# Side-chain changes in an antibody Fv against a Polaribacter receiver domain protein

The target was a response regulator receiver domain-containing protein from Polaribacter, possibly a single domain of it: MLQKKVKILLIENDEMEIFKFKRALSSKFSDFTIIFANNGKEALSILENCFPDIILLDLNMPDINGFDFLTNVKNLSQIKHIPIIVLTTSNNINDIKKCYKLGIAGYLLKSLNDEDYLIKINKIMKYWSVNDFIRK

The starting binder was an antibody Fv: VH: QVQLVQSGAEVKKPGASVKVSCKASGYDLINILIHWVRQAPGQGLEWMGRINYSSGITKYAPRLQDRVTMTRDTSTSTVYMELSSLRSEDTAVYYCARSHVDMFSIDYWGQGTTVTVSS VL: DVVMTQSPLSLPVTLGQPASISCKSSQSLLVLNTISFLNWFQQRPGQSPRRLIYEASIRASGVPDRFSGSGSGTDFTLKISRVEAEDVGVYYCMQNFQRPWTFGQGTRLEIK

Co-folded model of the target and the binder:
């Protein structure tokens, strides 16, 4: 029996971060499907044929690929509604301001320790698990 | 049923380059990483880097990053490792090895390719 | 780089007896407070390495249950409960916690 699952697009190029995210989800949340992209360009290619419910974006500094991704998504009518949550090591206030001006749904600083990381992931997923999504 | 089949042995002179191939077969090639690990005669193992098969994105060991290039050809399911400016110290068996992006563990190794660098 | 130190480097063992190999890392390999990114590989003479253990203690598919891994953080142990003739070879620990991935020096297991 197929169960309806929340589809997540994770944009992350670090295999350790991908592993940590998947393990944090699987311990508490069995109703998620995770799609991986290593950069914004790959993510946009995936988004041509796959419509996730939410997007988690790792924004690298000084790499601006993440900002280019945000701009491109917001200019595409078919996908601009998808909530984007930034999960990044940058606590630069200008990055935070720029991301919110581009319409992100949240900005989370990656934790210095794993316990705090697990707490943050759990809180994000609890909130989104009770959300209604635009689905086609 | 996953298989990694590598190209044959090579003999090279110092200063040349070598390009070793690793043909992957089996299912679920979308989310795999191909690693390259070498072993000098009578020595231990050295990780050289890896390539994400789907994206083509590479990460190299800092000690080798100026001389190593990894590429892939999705039409032939083949990954390549090229090492330039060869030295006698590069004489080794070169292995390709597989991991999944979300399991992060090497689970299968190719048969190895002997590269001999001698004048 | 994370330095992996194995001991002993040479391990002669009588058939049917236990064997134990130590691996220490220069820094903690612990992820999410529960998972140690430590692997064990076996390389039989003339063969490619073969995965035995991952995440410090999980036995890979097809590996006999006489092999077990233990430890967490920085100190790890591979045990063979009863050594068989086919166990001859070199055993490597490897960390996949931080790039570049690094191996221990290897432990050569031989039958007396």
């Amino acid at each position: 029996m197929l169960q309806k699952k929340v589809k997540i697009l994770l944009i992350e190029n670090d295999e350790m971060e991908i592993f940590k995210f998947k393990r944090a989800l699987s311990s508490k949340f069995s109703d998620f499907t995770i799609i991986f992209a290593n950069n914004g360009k790959e993510a946009l290619s995936i988004l041509e044929n796959c419509f996730p419910d939410i997007i988690l974006l790792d924004l690298n500094m000084p790499d601006i690929n993440g900002f280019d991704f945000l701009t491109n998504v917001k200019n595409l009518s078919q996908i601009k509604h998808i909530p984007i949550i930034v999960l990044t090591t940058s606590n630069n206030i200008n990055d935070i301001k720029k991301c919110y001006k581009l319409g992100i749904a949240g900005y989370l600083l990656k934790s210095l320790n794993d316990e705090d990381y697990l707490i943050k992931i759990n809180k994000i997923m609890k909130y989104w698990s009770v959300n209604d999504f635009i689905r086609k | 049923q996953v298989q990694l089949v590598q190209s044959g042995a090579e003999v090279k002179k110092p200063g040349a380059s070598v390009k070793v191939s690793c043909k992957a077969s089996g299912y679920d090639l979308i989310n795999i990483l191909i690693h390259w690990v070498r072993q000098a005669p009578g020595q231990g193992l050295e990780w050289m880097g890896r390539i994400n098969y789907s994206s083509g994105i590479t990460k190299y060991a800092p000690r080798l990053q100026d001389r190593v290039t990894m590429t892939r050809d999705t039409s032939t399911s083949t990954v390549y490792m090229e090492l330039s400016s060869l030295r006698s110290e590069d004489t080794a068996v070169y292995y390709c090895a597989r991991s999944h992006v979300d399991m992060f563990s090497i689970d299968y190794w190719g048969q190895g390719t002997t590269v001999t660098v001698s004048s | 780089d994370v330095v992996m130190t194995q001991s002993p480097l040479s391990l002669p063992v009588t058939l049917g007896q236990p064997a134990s190999i130590s691996c220490k890392s220069s820094q903690s390999l612990l992820v999410l407070n529960t998972i140690s990114f430590l692997n064990w590989f076996q390389q039989r003479p003339g063969q490619s390495p073969r995965r035995l253990i991952y995440e410090a203690s999980i036995r890979a598919s097809g590996v006999p249950d006489r092999f077990s891994g233990s430890g967490s953080g920085t100190d790890f142990t591979l045990k063979i409960s009863r050594v068989e003739a086919e166990d001859v070879g070199v055993y490597y620990c490897m960390q996949n916690f931080q790039r570049p991935w690094t191996f221990g020096q290897g432990t050569r297991l031989e039958i007396k």

All effects on binding described here, like the structures behind them, were predicted by computation and not measured. Numbering is sequential along each chain, and antibody residues are marked heavy or light.

The site centred on the target helix carrying Glu15, Met16, Phe19, Lys20, Lys22 and Arg23. In the starting model, heavy Arg50 and light Arg99 formed salt bridges with target Glu15, heavy Asp102 with target Lys22, and light Glu55 with target Arg23. The heavy chain also reached target Phe36 and Asn38, while the light chain met a second helical stretch, target Asp114 to Leu118.

Each variant was built on, and compared with, the working design, meaning the best one so far.

## Phenylalanine in place of heavy Leu33

With phenylalanine at this CDR-H1 position, predicted binding was reduced, and leucine stayed. The leucine lay against target Glu15, whereas the phenylalanine could not be placed reliably. The ring may have been too bulky for the space.

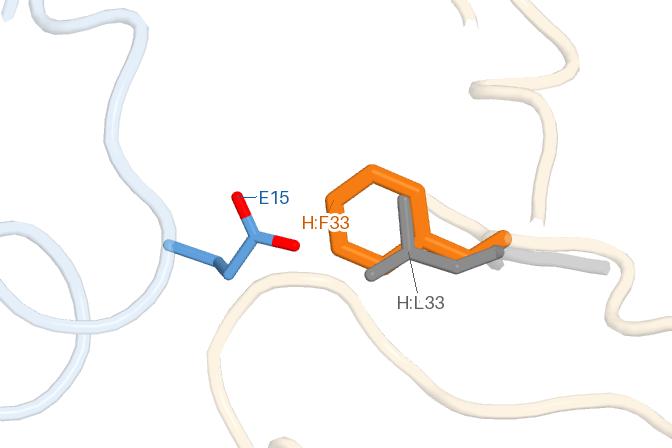
Heavy Leu33 (old side chain, gray) and phenylalanine (new, orange) are shown with target Glu15 (blue). Here and below, any dashes link polar atoms that lie close in one sampled model; the text goes by what most predictions agree on, which may be fewer bonds.

## Leucine in place of heavy Phe104

Leucine here in CDR-H3 improved the modelled interface and entered the working design. Phenylalanine had rested against target Glu15 and Met16; leucine kept both and added target Phe19. A smaller hydrophobic side chain probably fitted this face of the helix more closely.

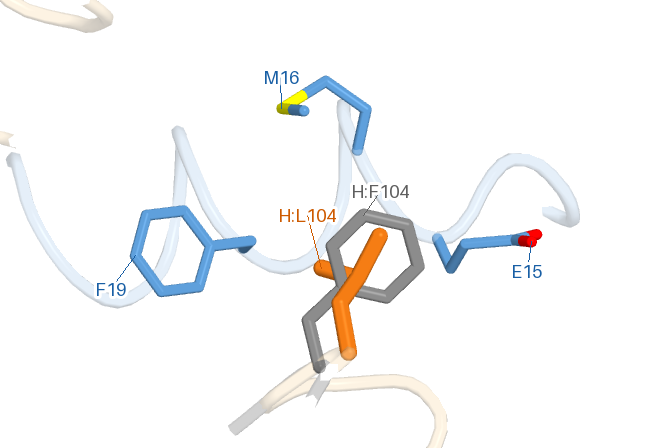
Leucine replaces heavy Phe104 beside target Glu15, Met16 and Phe19.

## Arginine in place of heavy Ser55

The variant with arginine at this CDR-H2 position was predicted to bind more weakly and was dropped. In the working design, serine only grazed target Asn38 and Asn39. The arginine's position was uncertain, perhaps because a long, charged side chain was hard to accommodate beside that loop.

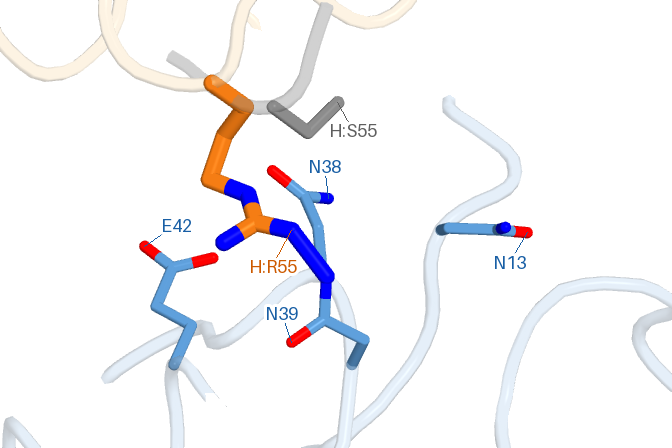
Arginine replaces heavy Ser55, with target Asn13, Asn38, Asn39 and Glu42 drawn.

## Tyrosine in place of light Asn33

Tyrosine here in CDR-L1 left predicted binding essentially unchanged and was not kept. Asparagine had brushed target Asp114 and Glu115. Tyrosine lay against both and target Leu118, and hydrogen-bonded to the side chain and backbone of Glu115. The cost of removing water from these polar groups may have offset the added contacts.

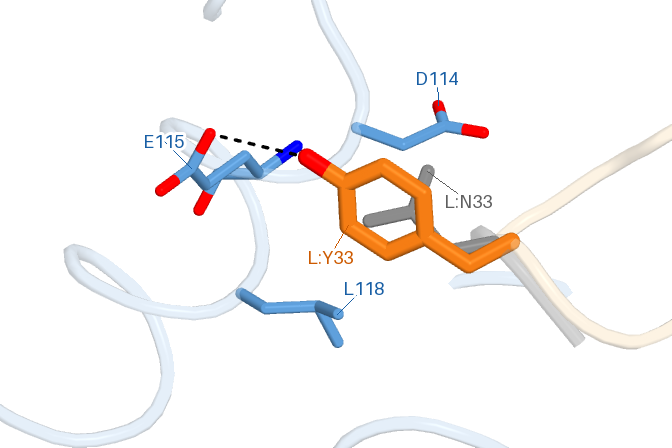
Tyrosine replaces light Asn33 near target Asp114, Glu115 and Leu118.

## Leucine in place of light Asn33

With leucine at the same position, the modelled interaction got stronger, and the change was carried forward. Where asparagine had made only glancing contact, leucine settled against target Asp114, Glu115 and Leu118. It plausibly covered Leu118 and the carbon portions of the acidic residues without burying a polar group of its own.

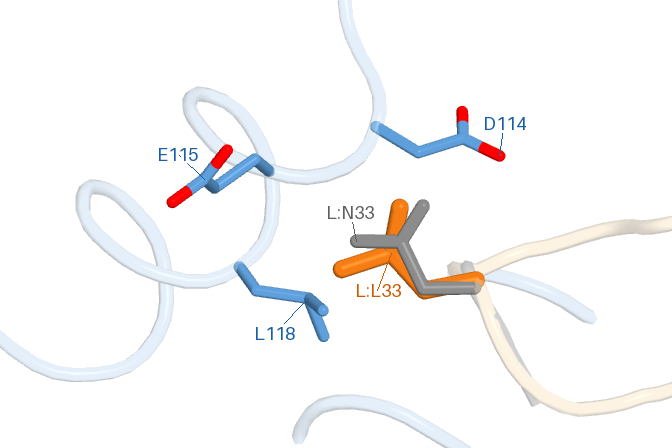
Leucine replaces light Asn33 near target Asp114, Glu115 and Leu118.

## Isoleucine in place of light Leu33

Exchanging the new leucine for isoleucine left the modelled interface about as good, so leucine remained. Isoleucine kept target Glu115 but lost Asp114 and Leu118, while light Val31 gained contact with target Phe19. The losses and the gain may have balanced.

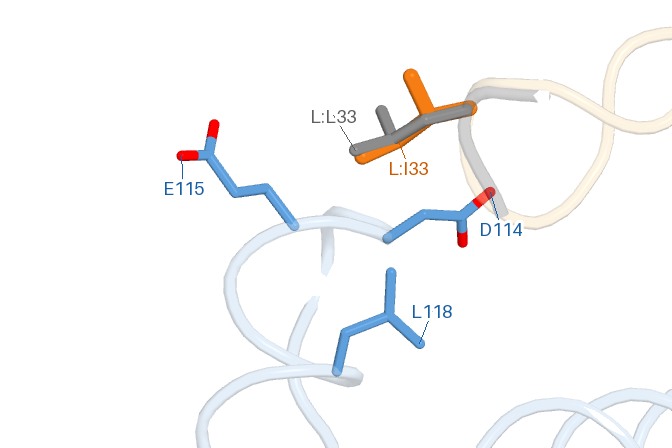
Isoleucine replaces light Leu33, with target Asp114, Glu115 and Leu118 drawn.

## Proline in place of heavy Leu104

Predicted binding held roughly steady with proline in CDR-H3, and the working design kept leucine. Proline retained target Glu15 and Phe19 but gave up Met16, and neighbouring heavy Met103 came against Phe19. Both aliphatic residues thus reached target Phe19, which the original aromatic ring had not.

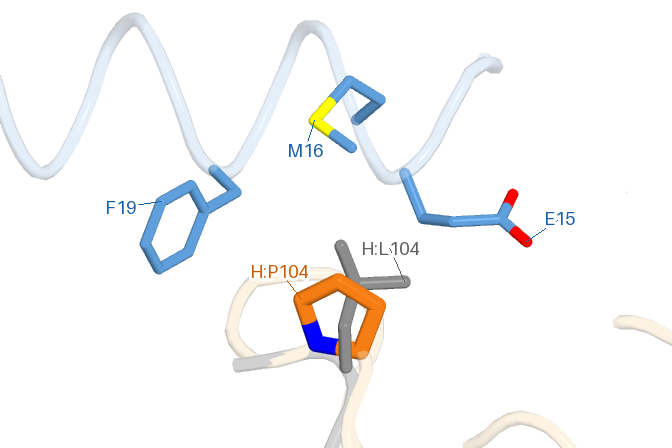
Proline replaces heavy Leu104 beside target Glu15, Met16 and Phe19.

## Arginine in place of heavy Ile57

Arginine at this CDR-H2 position made the modelled interaction neither clearly stronger nor weaker, and was not adopted. Isoleucine had scarcely reached target Asp63, whereas arginine formed a salt bridge with it. Surface salt bridges often yield little because water already stabilizes both charges, which may have applied here.

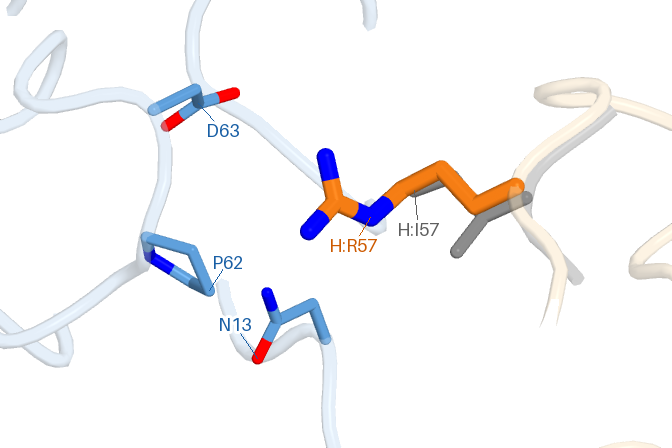
Arginine replaces heavy Ile57 near target Asn13, Pro62 and Asp63.

## Valine in place of light Leu32

The modelled interface deteriorated sharply with valine at this CDR-L1 position, so leucine was retained. Leucine had bridged two helices, touching target Lys20 and Arg23 on one and Asp114, Tyr117 and Leu118 on the other, with a backbone hydrogen bond to Asp114. Valine had no well-defined placement. Shorter and branched nearer the backbone, it probably could not fill the same space.

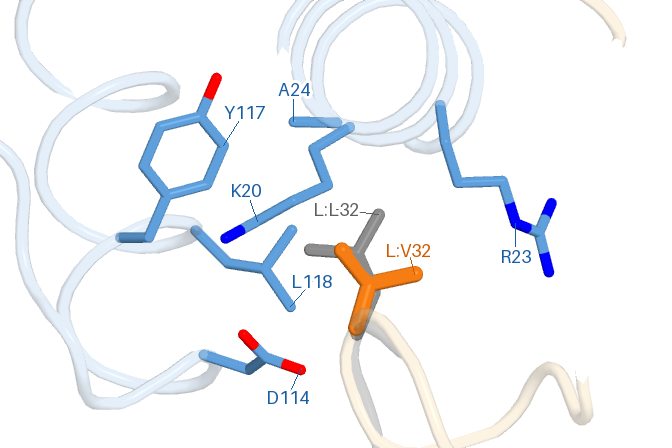
Valine replaces light Leu32 among target Lys20, Arg23, Ala24, Asp114, Tyr117 and Leu118.

## Histidine in place of light Val31

Histidine at the adjacent position reduced predicted binding and was set aside. Like valine, it touched target Met16 and Lys20, and it added a hydrogen bond to target Asp114. Heavy Ile57 also gained contact with target Asn13, but light Leu32 lost its packing against Asp114. Disturbing that leucine may have cost more than the new contacts returned.

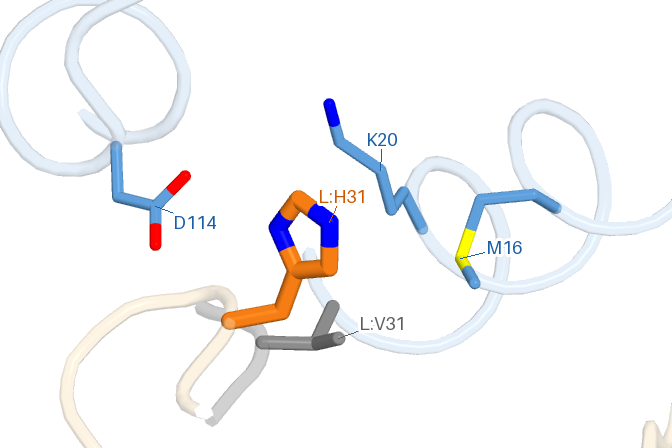
Histidine replaces light Val31 beside target Met16, Lys20 and Asp114.

## Isoleucine in place of heavy Leu33

With isoleucine here in CDR-H1, predicted binding was about unchanged, and leucine stayed. Both isomers rested on target Glu15, although heavy Ser55 lost its packing against target Asn38. Taken with the phenylalanine variant, this suggested room for a medium-sized aliphatic residue.

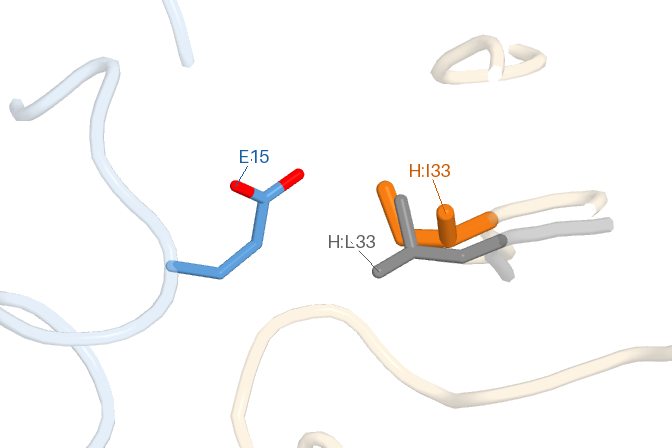
Isoleucine replaces heavy Leu33 next to target Glu15.

## Aspartate in place of heavy Ile57

The variant with aspartate here in CDR-H2 was predicted to bind more tightly and became the working design. The contacts did not explain why. A marginal contact with target Asp63 gave way to two negative charges close together, normally unfavorable, and heavy Asn52 lost its hydrogen bond to target Asn38.

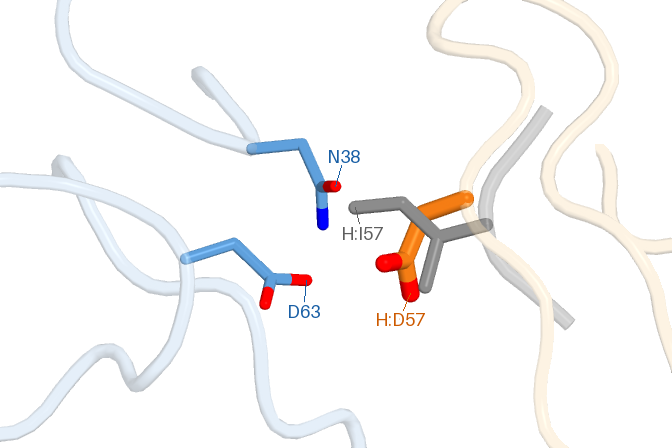
Aspartate replaces heavy Ile57, with target Asn38 and Asp63 drawn.

## Leucine in place of light Phe37

Predicted binding was improved by leucine at this CDR-L1 position, and the change was kept. Leucine touched target Met16 and Phe19, as phenylalanine had. Meanwhile light Arg99 regained a salt bridge with target Asp14 that had been present in the starting model. The smaller side chain may have let the light chain sit better against the target.

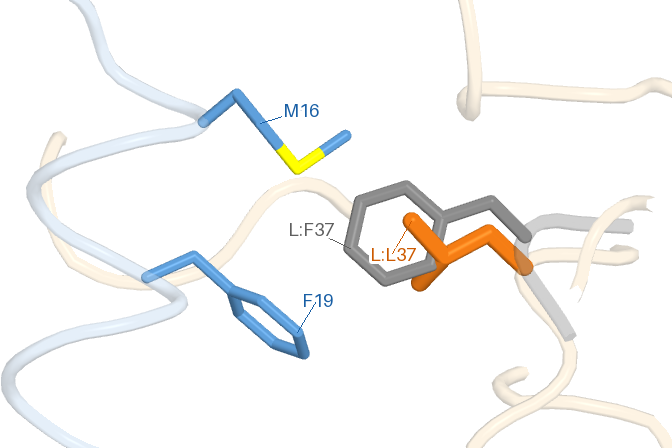
Leucine replaces light Phe37 beside target Met16 and Phe19.

## Serine in place of heavy Asp28

Serine here in CDR-H1 made no appreciable difference to predicted binding and was not carried forward. Neither residue held a consistent contact with the target, which probably explained why removing the charge mattered so little.

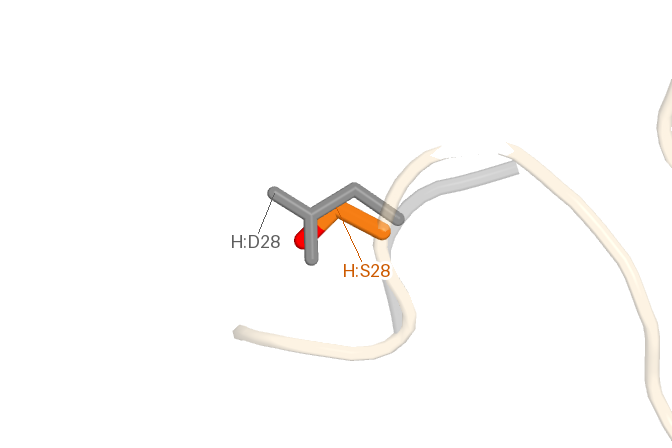
Serine replaces heavy Asp28, with no target residue near enough to be drawn.

## The final design

The best design combined leucine in place of heavy Phe104, light Asn33 and light Phe37 with aspartate in place of heavy Ile57. Its interface was modelled with confidence, and it was predicted to bind far more tightly than the start.

Its sequence was: VH: QVQLVQSGAEVKKPGASVKVSCKASGYDLINILIHWVRQAPGQGLEWMGRINYSSGDTKYAPRLQDRVTMTRDTSTSTVYMELSSLRSEDTAVYYCARSHVDMLSIDYWGQGTTVTVSS VL: DVVMTQSPLSLPVTLGQPASISCKSSQSLLVLLTISLLNWFQQRPGQSPRRLIYEASIRASGVPDRFSGSGSGTDFTLKISRVEAEDVGVYYCMQNFQRPWTFGQGTRLEIK

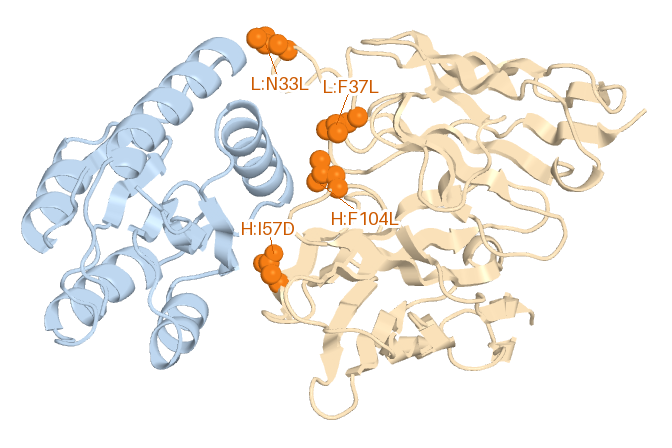
The whole final complex shows the target in pale blue, the antibody in pale orange and the changed side chains as orange spheres.

## What this target wants from a binder

The predictions favored aliphatic side chains on the target's helices. Light Leu32, bridging two of them, was the most sensitive position tested. Leucine did better than phenylalanine at heavy 104 and light 37, against target Met16 and Phe19, and better than asparagine at light 33, against target Glu115 and Leu118. Proline was tolerated at heavy 104, as was isoleucine at position 33 of either chain.

Around this core, the best model paired heavy Arg50 with target Glu15, light Arg99 with target Asp14 and Glu15, heavy Asp102 with target Lys22, and light Glu55 with target Arg23, although none of these was varied. Aspartate was favored at heavy 57 for reasons that remained unclear.

The predictions argued against shortening light Leu32 to valine, and against phenylalanine at heavy 33, arginine at heavy 55 and histidine at light 31. Overall, they favored a close hydrophobic fit more reliably than an extra hydrogen bond or salt bridge.